Biochemist: The target is a cupin from Gammaproteobacteria, with this sequence: MKEADWLLFQLDDLVSSVDRNGVAFKEFLRTPSLSCSVYHLPAGSKDMASAHEEDELYLVLEGRAQLRVGDSVRLVEKGTLMYVHAACSHAFFDIEEDLTVLAFFGAPVRAHLQRG

The starting binder is a nanobody: QVQLQESGGGLVQAGGSLRLSCAASGYTFSNSNMGWYRQAPGKEREFVAAISVRGGTLYADSVKGRFTISRDNAKNTVYLQMNSLKPEDTAVYYCAAFGPYSPDPDYWGQGTQVTVSS

This is the structural model for those sequences.
Amino acid sequence: MKEADWLLFQLDDLVSSVDRNGVAFKEFLRTPSLSCSVYHLPAGSKDMASAHEEDELYLVLEGRAQLRVGDSVRLVEKGTLMYVHAACSHAFFDIEEDLTVLAFFGAPVRAHLQRG
Amino acid sequence: QVQLQESGGGLVQAGGSLRLSCAASGYTFSNSNMGWYRQAPGKEREFVAAISVRGGTLYADSVKGRFTISRDNAKNTVYLQMNSLKPEDTAVYYCAAFGPYSPDPDYWGQGTQVTVSS
């Protein structure tokens, strides 16, 4: 079978693909060097503070919340594009309005340390 | 009904490795933060590791560098790879699932015994 060289996505379709009544995280693209997901957090829900091995970009499609990255805090809302360096702990909090973001993950920064 | 079933516990010599598995059912696994806790005899249950819905991780200081949490959403399974085991790691290990509105786990597995001999 031929593998596609390119793919096209519509934001409305991506947003509609998740159950918006609860927390949802749905990957819609994965390659060896890139993954992309839709992440939805209802107002008042809890995002776990955590760190990833990948550099990350988040694009806020809807909602209003705070983002903590290390010791820094910033308001995020529709149109906010955010970069978070690999290994930096971060979390959305004080989710005031239902939050929907696109999440883009690069290759793991420590991929050269994998054995084999 | 949410159910969590651990496996992979056992007896191992100090310095050895074990891999714990937790199969989840009765809910949308990919939408839950997941964790591992442990309880040694006579002690309170303590946090070991967690993995977020986004795949980010968090570890207790006592296990950093030795334990690795991972998840496989296609199999509805969370794993704990335990390397360089010490007698202090001896405990019943519990898989846990978090609800969306609480910092504490809502659901627990039955537990699996890990015993590390010196």

Where do they meet?

Structural biologist: The structures and binding effects are all computed, and none is measured. Numbering runs sequentially along each chain, with no antibody scheme. The site comprises strand residues such as F25 and Y39, plus loop residues V23 and G44 to H52. The binder's CDR2 sits centrally, with V53 against target V23, F25 and Y39, and R54 forming a salt bridge with target D47. CDR1 and CDR3 also make contact.

Biochemist: Say whether G55K with L58V, both in the binder's CDR2, hurts or helps binding.

Structural biologist: Helps, by prediction, so this variant becomes the parent sequence, the basis for further mutations. K55 only brushes target H52, as glycine does. V58 lightly touches target M48, A49 and S50, where leucine reaches just A49. Binder R54 also gains packing and a backbone hydrogen bond at target H90. The loop may seat better, though neither mutation can be credited alone.

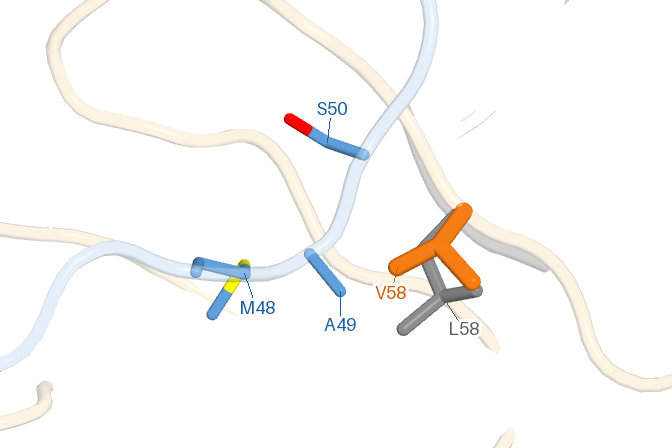
L58V beside target M48, A49 and S50, with the old side chain gray, the new one orange and target residues blue. In every panel, a dashed line is a polar contact in that particular model; the discussion ignores those that don't recur across predictions.

Biochemist: Does N31T with T57S weaken the interaction?

Structural biologist: Yes, the predicted interaction is far weaker, with no reliable docking. In the parent sequence, N31 of CDR1 rests on target V23 and hydrogen-bonds to its backbone, while T57 pairs backbone to backbone with target A51. Serine could keep that pairing, so the lost amide is a plausible but unproven cause.

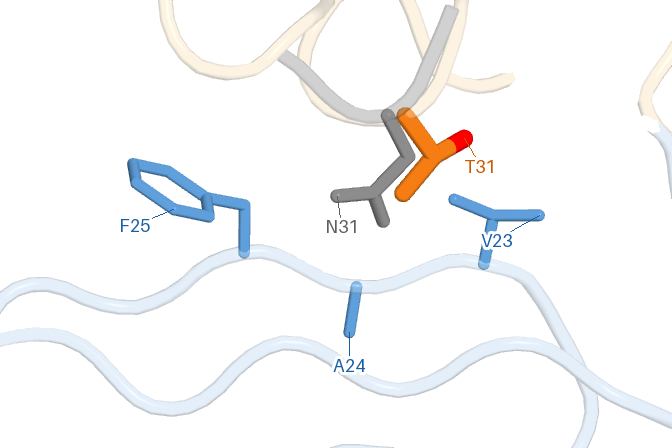
N31T overlaid on the parent pose, near target V23, A24 and F25.

Biochemist: Which direction does affinity move with N31R and A50I?

Structural biologist: Sharply downward in the prediction, and the binder's position becomes uncertain. Both side chains grow, so arginine may fit poorly beside target V23, or isoleucine may crowd target M48, where A50 of CDR2 packs.

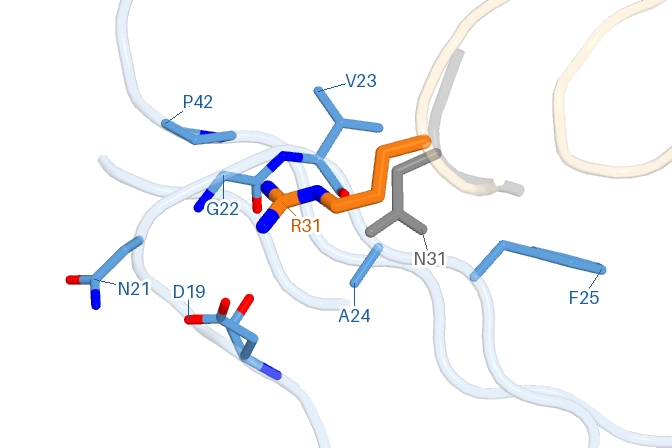
N31R overlaid on the parent pose, near target V23, A24 and F25.

Biochemist: With K55R and S102D, does the binder become less sticky?

Structural biologist: Yes, it is predicted to be less sticky. R55 gains a salt bridge with target E27 but also approaches the positive R30, and binder R54 stops packing on target H90. In CDR3, D102 merely grazes target K46, like the serine. Those costs may outweigh the new salt bridge.

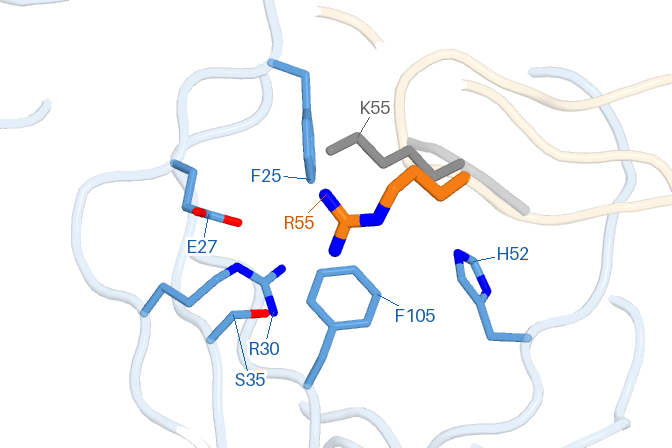
K55R near target F25, E27, R30 and H52.

Biochemist: Tell me whether N31V with F98E improves affinity.

Structural biologist: No, predicted affinity drops steeply, and no dependable complex emerges. Valine has no side-chain group to hydrogen-bond with target V23. Glutamate replaces the CDR3 ring that lies on target M48 with a charge, probably a poor partner for methionine.

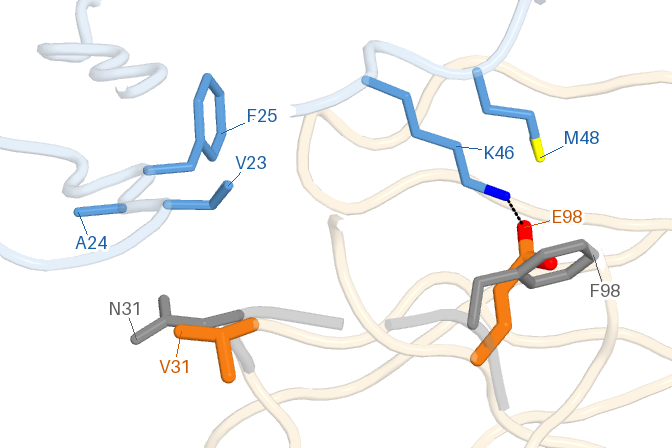
N31V and F98E with target V23, F25, K46 and M48.

Biochemist: Do N33Y and K55G hurt or help?

Structural biologist: They hurt badly in the model, leaving the binding mode unresolved. N33 of CDR1 packs on target M48, where tyrosine may be too bulky. Restoring G55 could also contribute, although the starting design docks with it.

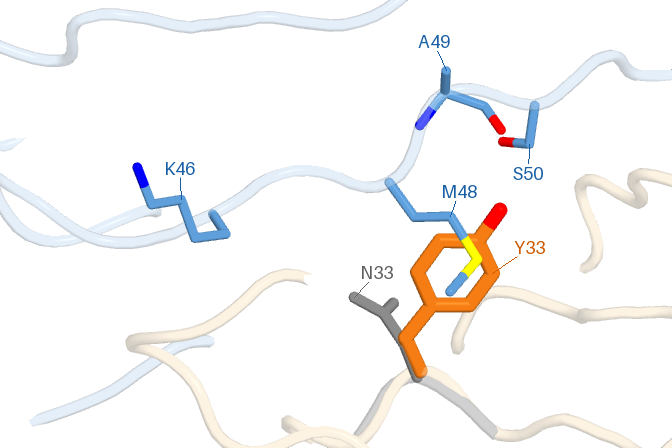
N33Y overlaid on the parent pose, near target K46, M48 and A49.

Biochemist: Does K55H with Y101L weaken the interaction?

Structural biologist: Yes, the computed weakening is large. H55 gains packing on target F25, but L101 only skims the target's G44 to K46, whereas tyrosine lies against G44 and S45. Binder F98 also loses its packing on M48. A flat ring may suit this stretch of small residues and help position CDR3.

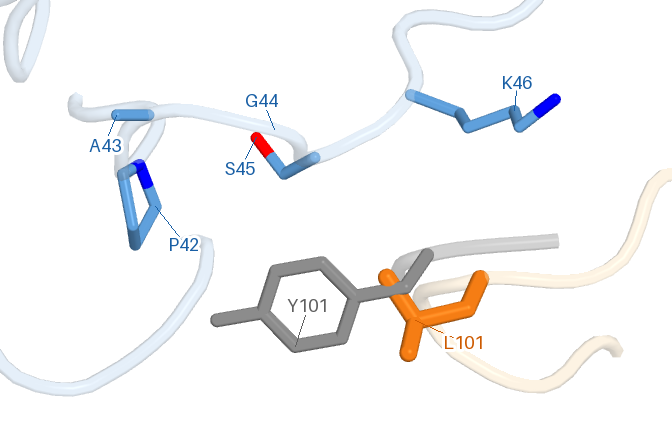
Y101L beside target G44, S45 and K46.

Biochemist: Which way does affinity move with T57K and F98W?

Structural biologist: Upward, as predicted, and this variant becomes the parent sequence. K57 keeps the backbone pairing with target A51, and W98 packs on M48 as phenylalanine does. The larger ring may cover methionine better, but the unchanged contacts don't settle the cause. In this complex, binder K55 also rests on target F25, close to the like-charged R30.

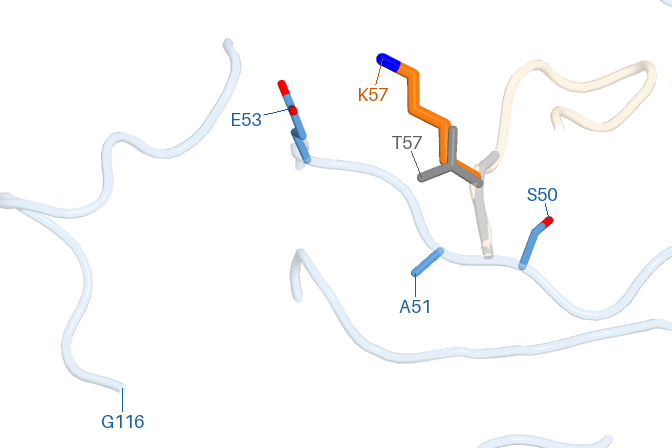
T57K near target S50, A51 and E53.

Biochemist: With N31I and G56T, is the binder less sticky?

Structural biologist: Yes, far less by prediction, and it finds no convincing placement. Isoleucine removes the amide beside target V23. G56 of CDR2 hydrogen-bonds through its backbone to target H52, and a branched side chain may obstruct that close approach.

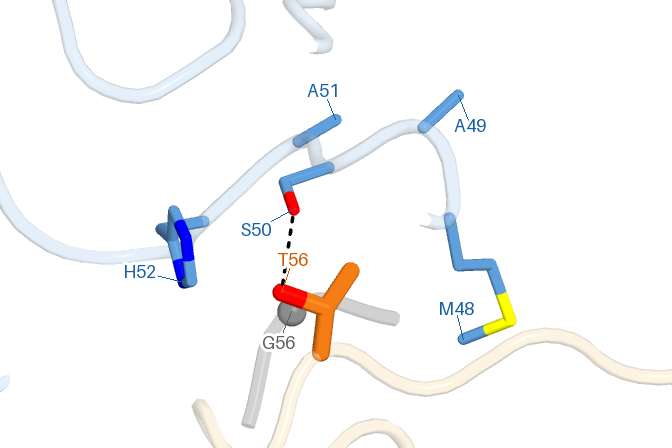
G56T beside target S50, A51 and H52.

Biochemist: Does W98L with P100M improve affinity?

Structural biologist: No, modelled affinity falls a long way. M100 keeps proline's backbone hydrogen bond with target K46 and adds packing on V23, but L98 hardly reaches M48. Losing the aromatic cover, or proline's stiffening of CDR3, may cost more than the new contact returns.

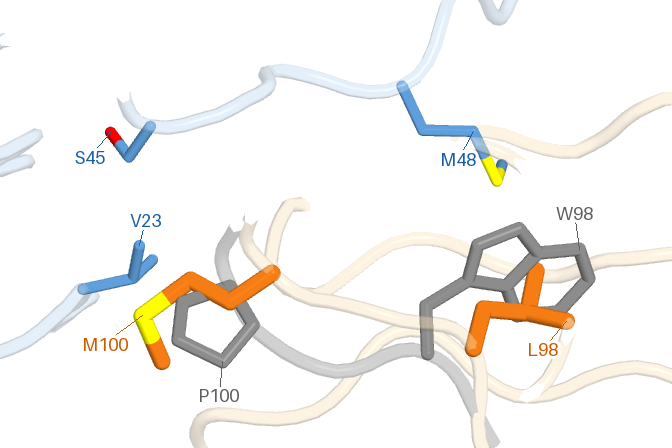
P100M and W98L with target V23, S45 and M48.

Biochemist: Say whether S52R with G56M hurts or helps.

Structural biologist: Hurts greatly, in the prediction, with no trustworthy pose. S52 of CDR2 packs on target M48 and hydrogen-bonds to S50, while G56 bonds to H52. Long side chains probably lack room at one or both positions.

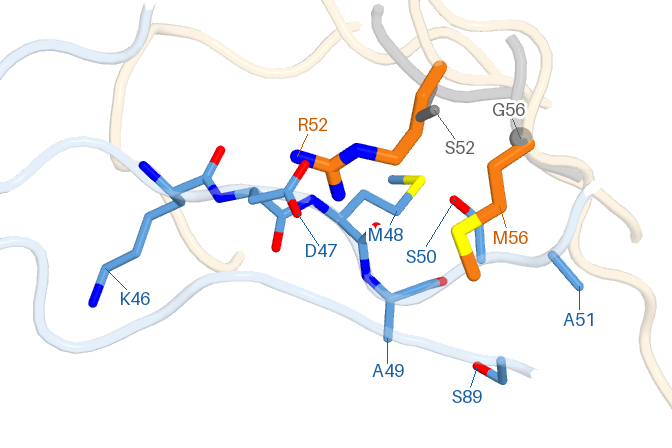
G56M and S52R overlaid on the parent pose, near target M48, S50 and A51.

Biochemist: Does G56Q with K57Y weaken the interaction?

Structural biologist: Yes, severely in the model, and the docking is uncertain. Both parent residues bind through their backbones, to target H52 and A51 respectively. The substitutions keep those backbone groups, so I suspect crowding or a changed loop shape.

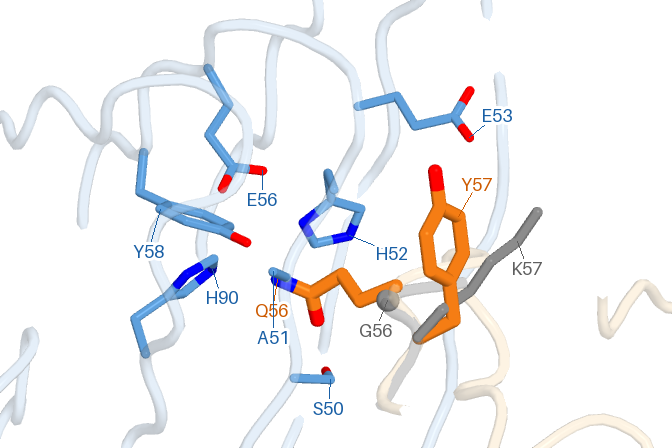
G56Q and K57Y overlaid on the parent pose, near target A51, H52 and E53.

Biochemist: Where does affinity go with G56T and P100L?

Structural biologist: Far downward, by prediction, without a settled complex. These positions supply backbone hydrogen bonds to target H52 and K46. Glycine permits unusual backbone angles and proline restricts them, so either replacement could reshape its loop.

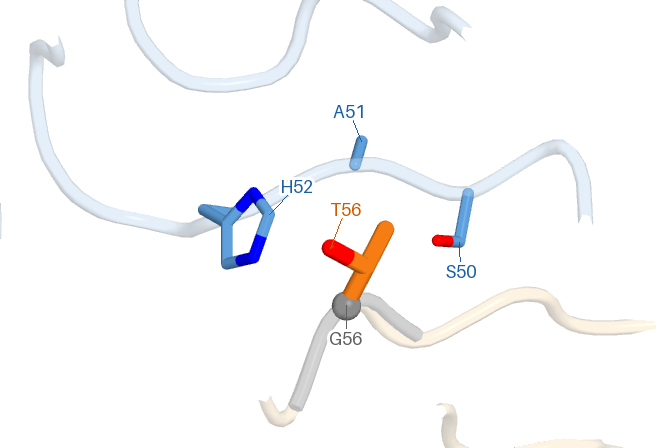
G56T overlaid on the parent pose, beside target S50, A51 and H52.

Biochemist: Do V58L and W98F make the binder less sticky?

Structural biologist: Yes, these reversions are predicted to make it less sticky. L58 keeps a light touch on target A49 but loses valine's on M48, while F98 still packs on M48. That suggests valine, tryptophan or both fit better around this methionine.

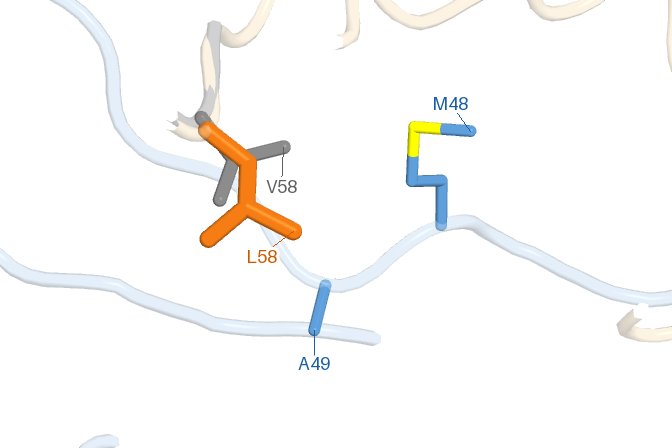
V58L beside target M48 and A49.

Biochemist: Tell me whether K55G with K57T improves affinity.

Structural biologist: No, computed affinity drops heavily, and the binder cannot be placed with confidence. Glycine gives up the lysine's packing on target F25, while threonine can pair with A51, as earlier designs show. The starting design docks with both residues, so the contacts don't explain so large a fall.

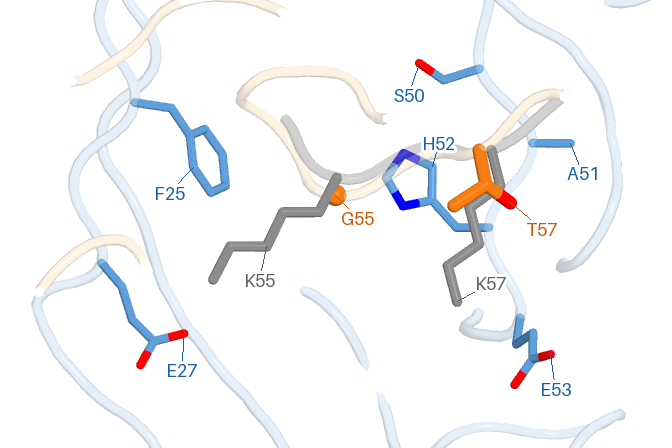
K57T and K55G with target F25, A51 and H52.

Biochemist: Do R54V and G56N hurt or help?

Structural biologist: They are predicted to hurt greatly, and no reliable arrangement appears. R54 packs against target F25, Y39, H52 and H90, bridges to D47, and hydrogen-bonds with M48, S50, H52 and H90. Valine has neither the reach nor the charge to reproduce that network, though changing G56 may also matter.

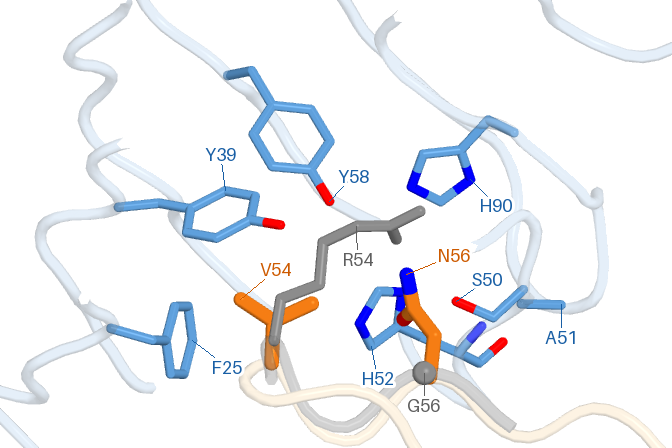
R54V and G56N overlaid on the parent pose, near target F25, Y39, H52 and H90.

Biochemist: Does I51E with S52N weaken the interaction?

Structural biologist: Yes, the modelled loss is large, with the pose in doubt. Binder I51 only grazes target M48, but this position usually faces the nanobody's core, where a charge could unsettle CDR2. Asparagine may also be too big for serine's place against target M48 and S50.

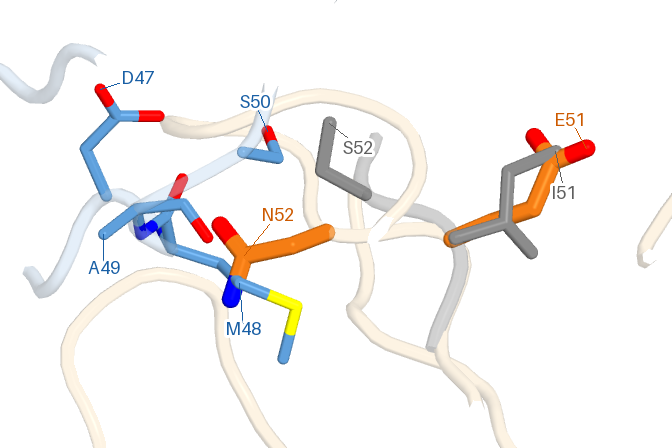
S52N and I51E overlaid on the parent pose, near target M48, A49 and S50.

Biochemist: Which direction does affinity move with R54W and G56H?

Structural biologist: Steeply downward in the prediction, with no credible docking. Tryptophan could in principle pack among the target's aromatic residues, but it cannot form arginine's salt bridge with D47. Histidine adds bulk where glycine approaches target H52, so either mutation could be responsible.

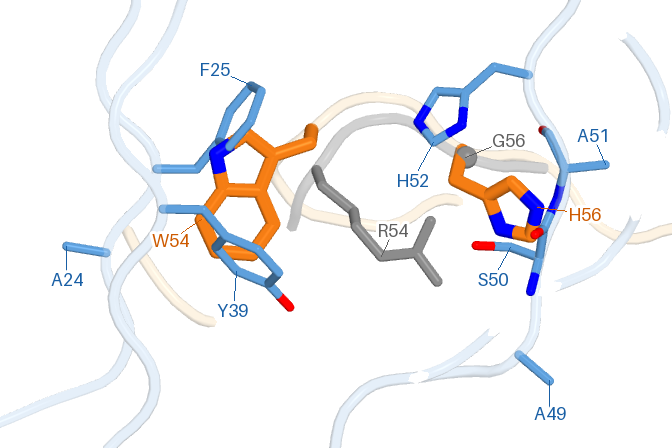
R54W and G56H overlaid on the parent pose, near target F25, Y39 and H52.

Biochemist: Which design is best overall?

Structural biologist: The one carrying G55K, T57K, L58V and F98W. Its predicted binding is far better than the starting design's, although the interface is modelled with only moderate confidence. Its sequence is: QVQLQESGGGLVQAGGSLRLSCAASGYTFSNSNMGWYRQAPGKEREFVAAISVRKGKVYADSVKGRFTISRDNAKNTVYLQMNSLKPEDTAVYYCAAWGPYSPDPDYWGQGTQVTVSS

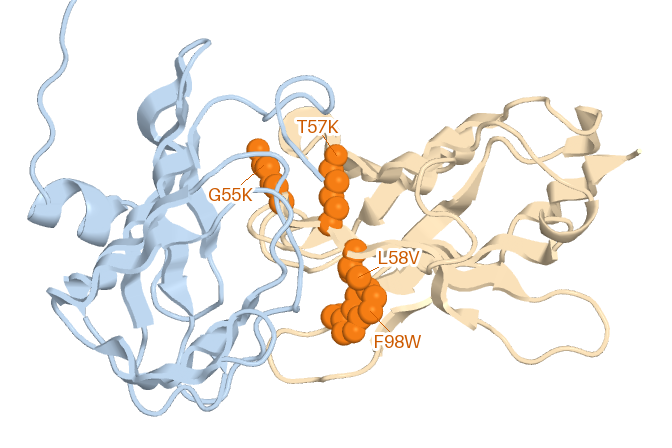
The whole final complex, with the target pale blue, the binder pale orange and side chains that differ from the start as orange spheres.

Biochemist: What does this target want from a binder?

Structural biologist: The predictions favor a CDR2 built around R54, whose long, positive side chain lies among the target's aromatic residues and pairs with D47. Beside it, hydrophobic V53 meets target V23, F25 and Y39. Glycine at 56 and the backbone at 57 hold the target's H52 and A51, and the best design has lysines at 55 and 57.

Target M48 is the other focus. The models favor compact binder residues around it, namely N33, A50, S52 and V58, with an aromatic ring at 98, tryptophan in the best design. At the edges they favor N31 against target V23, P100 at K46, and Y101 over G44 and S45.

Avoid replacing R54, adding a side chain at 56, enlarging the small residues around M48, or giving up the amide at 31 or the rings at 98 and 101. An extra salt bridge or packing contact need not pay if existing contacts loosen. Because every variant changes two positions, these preferences for single residues remain inferences.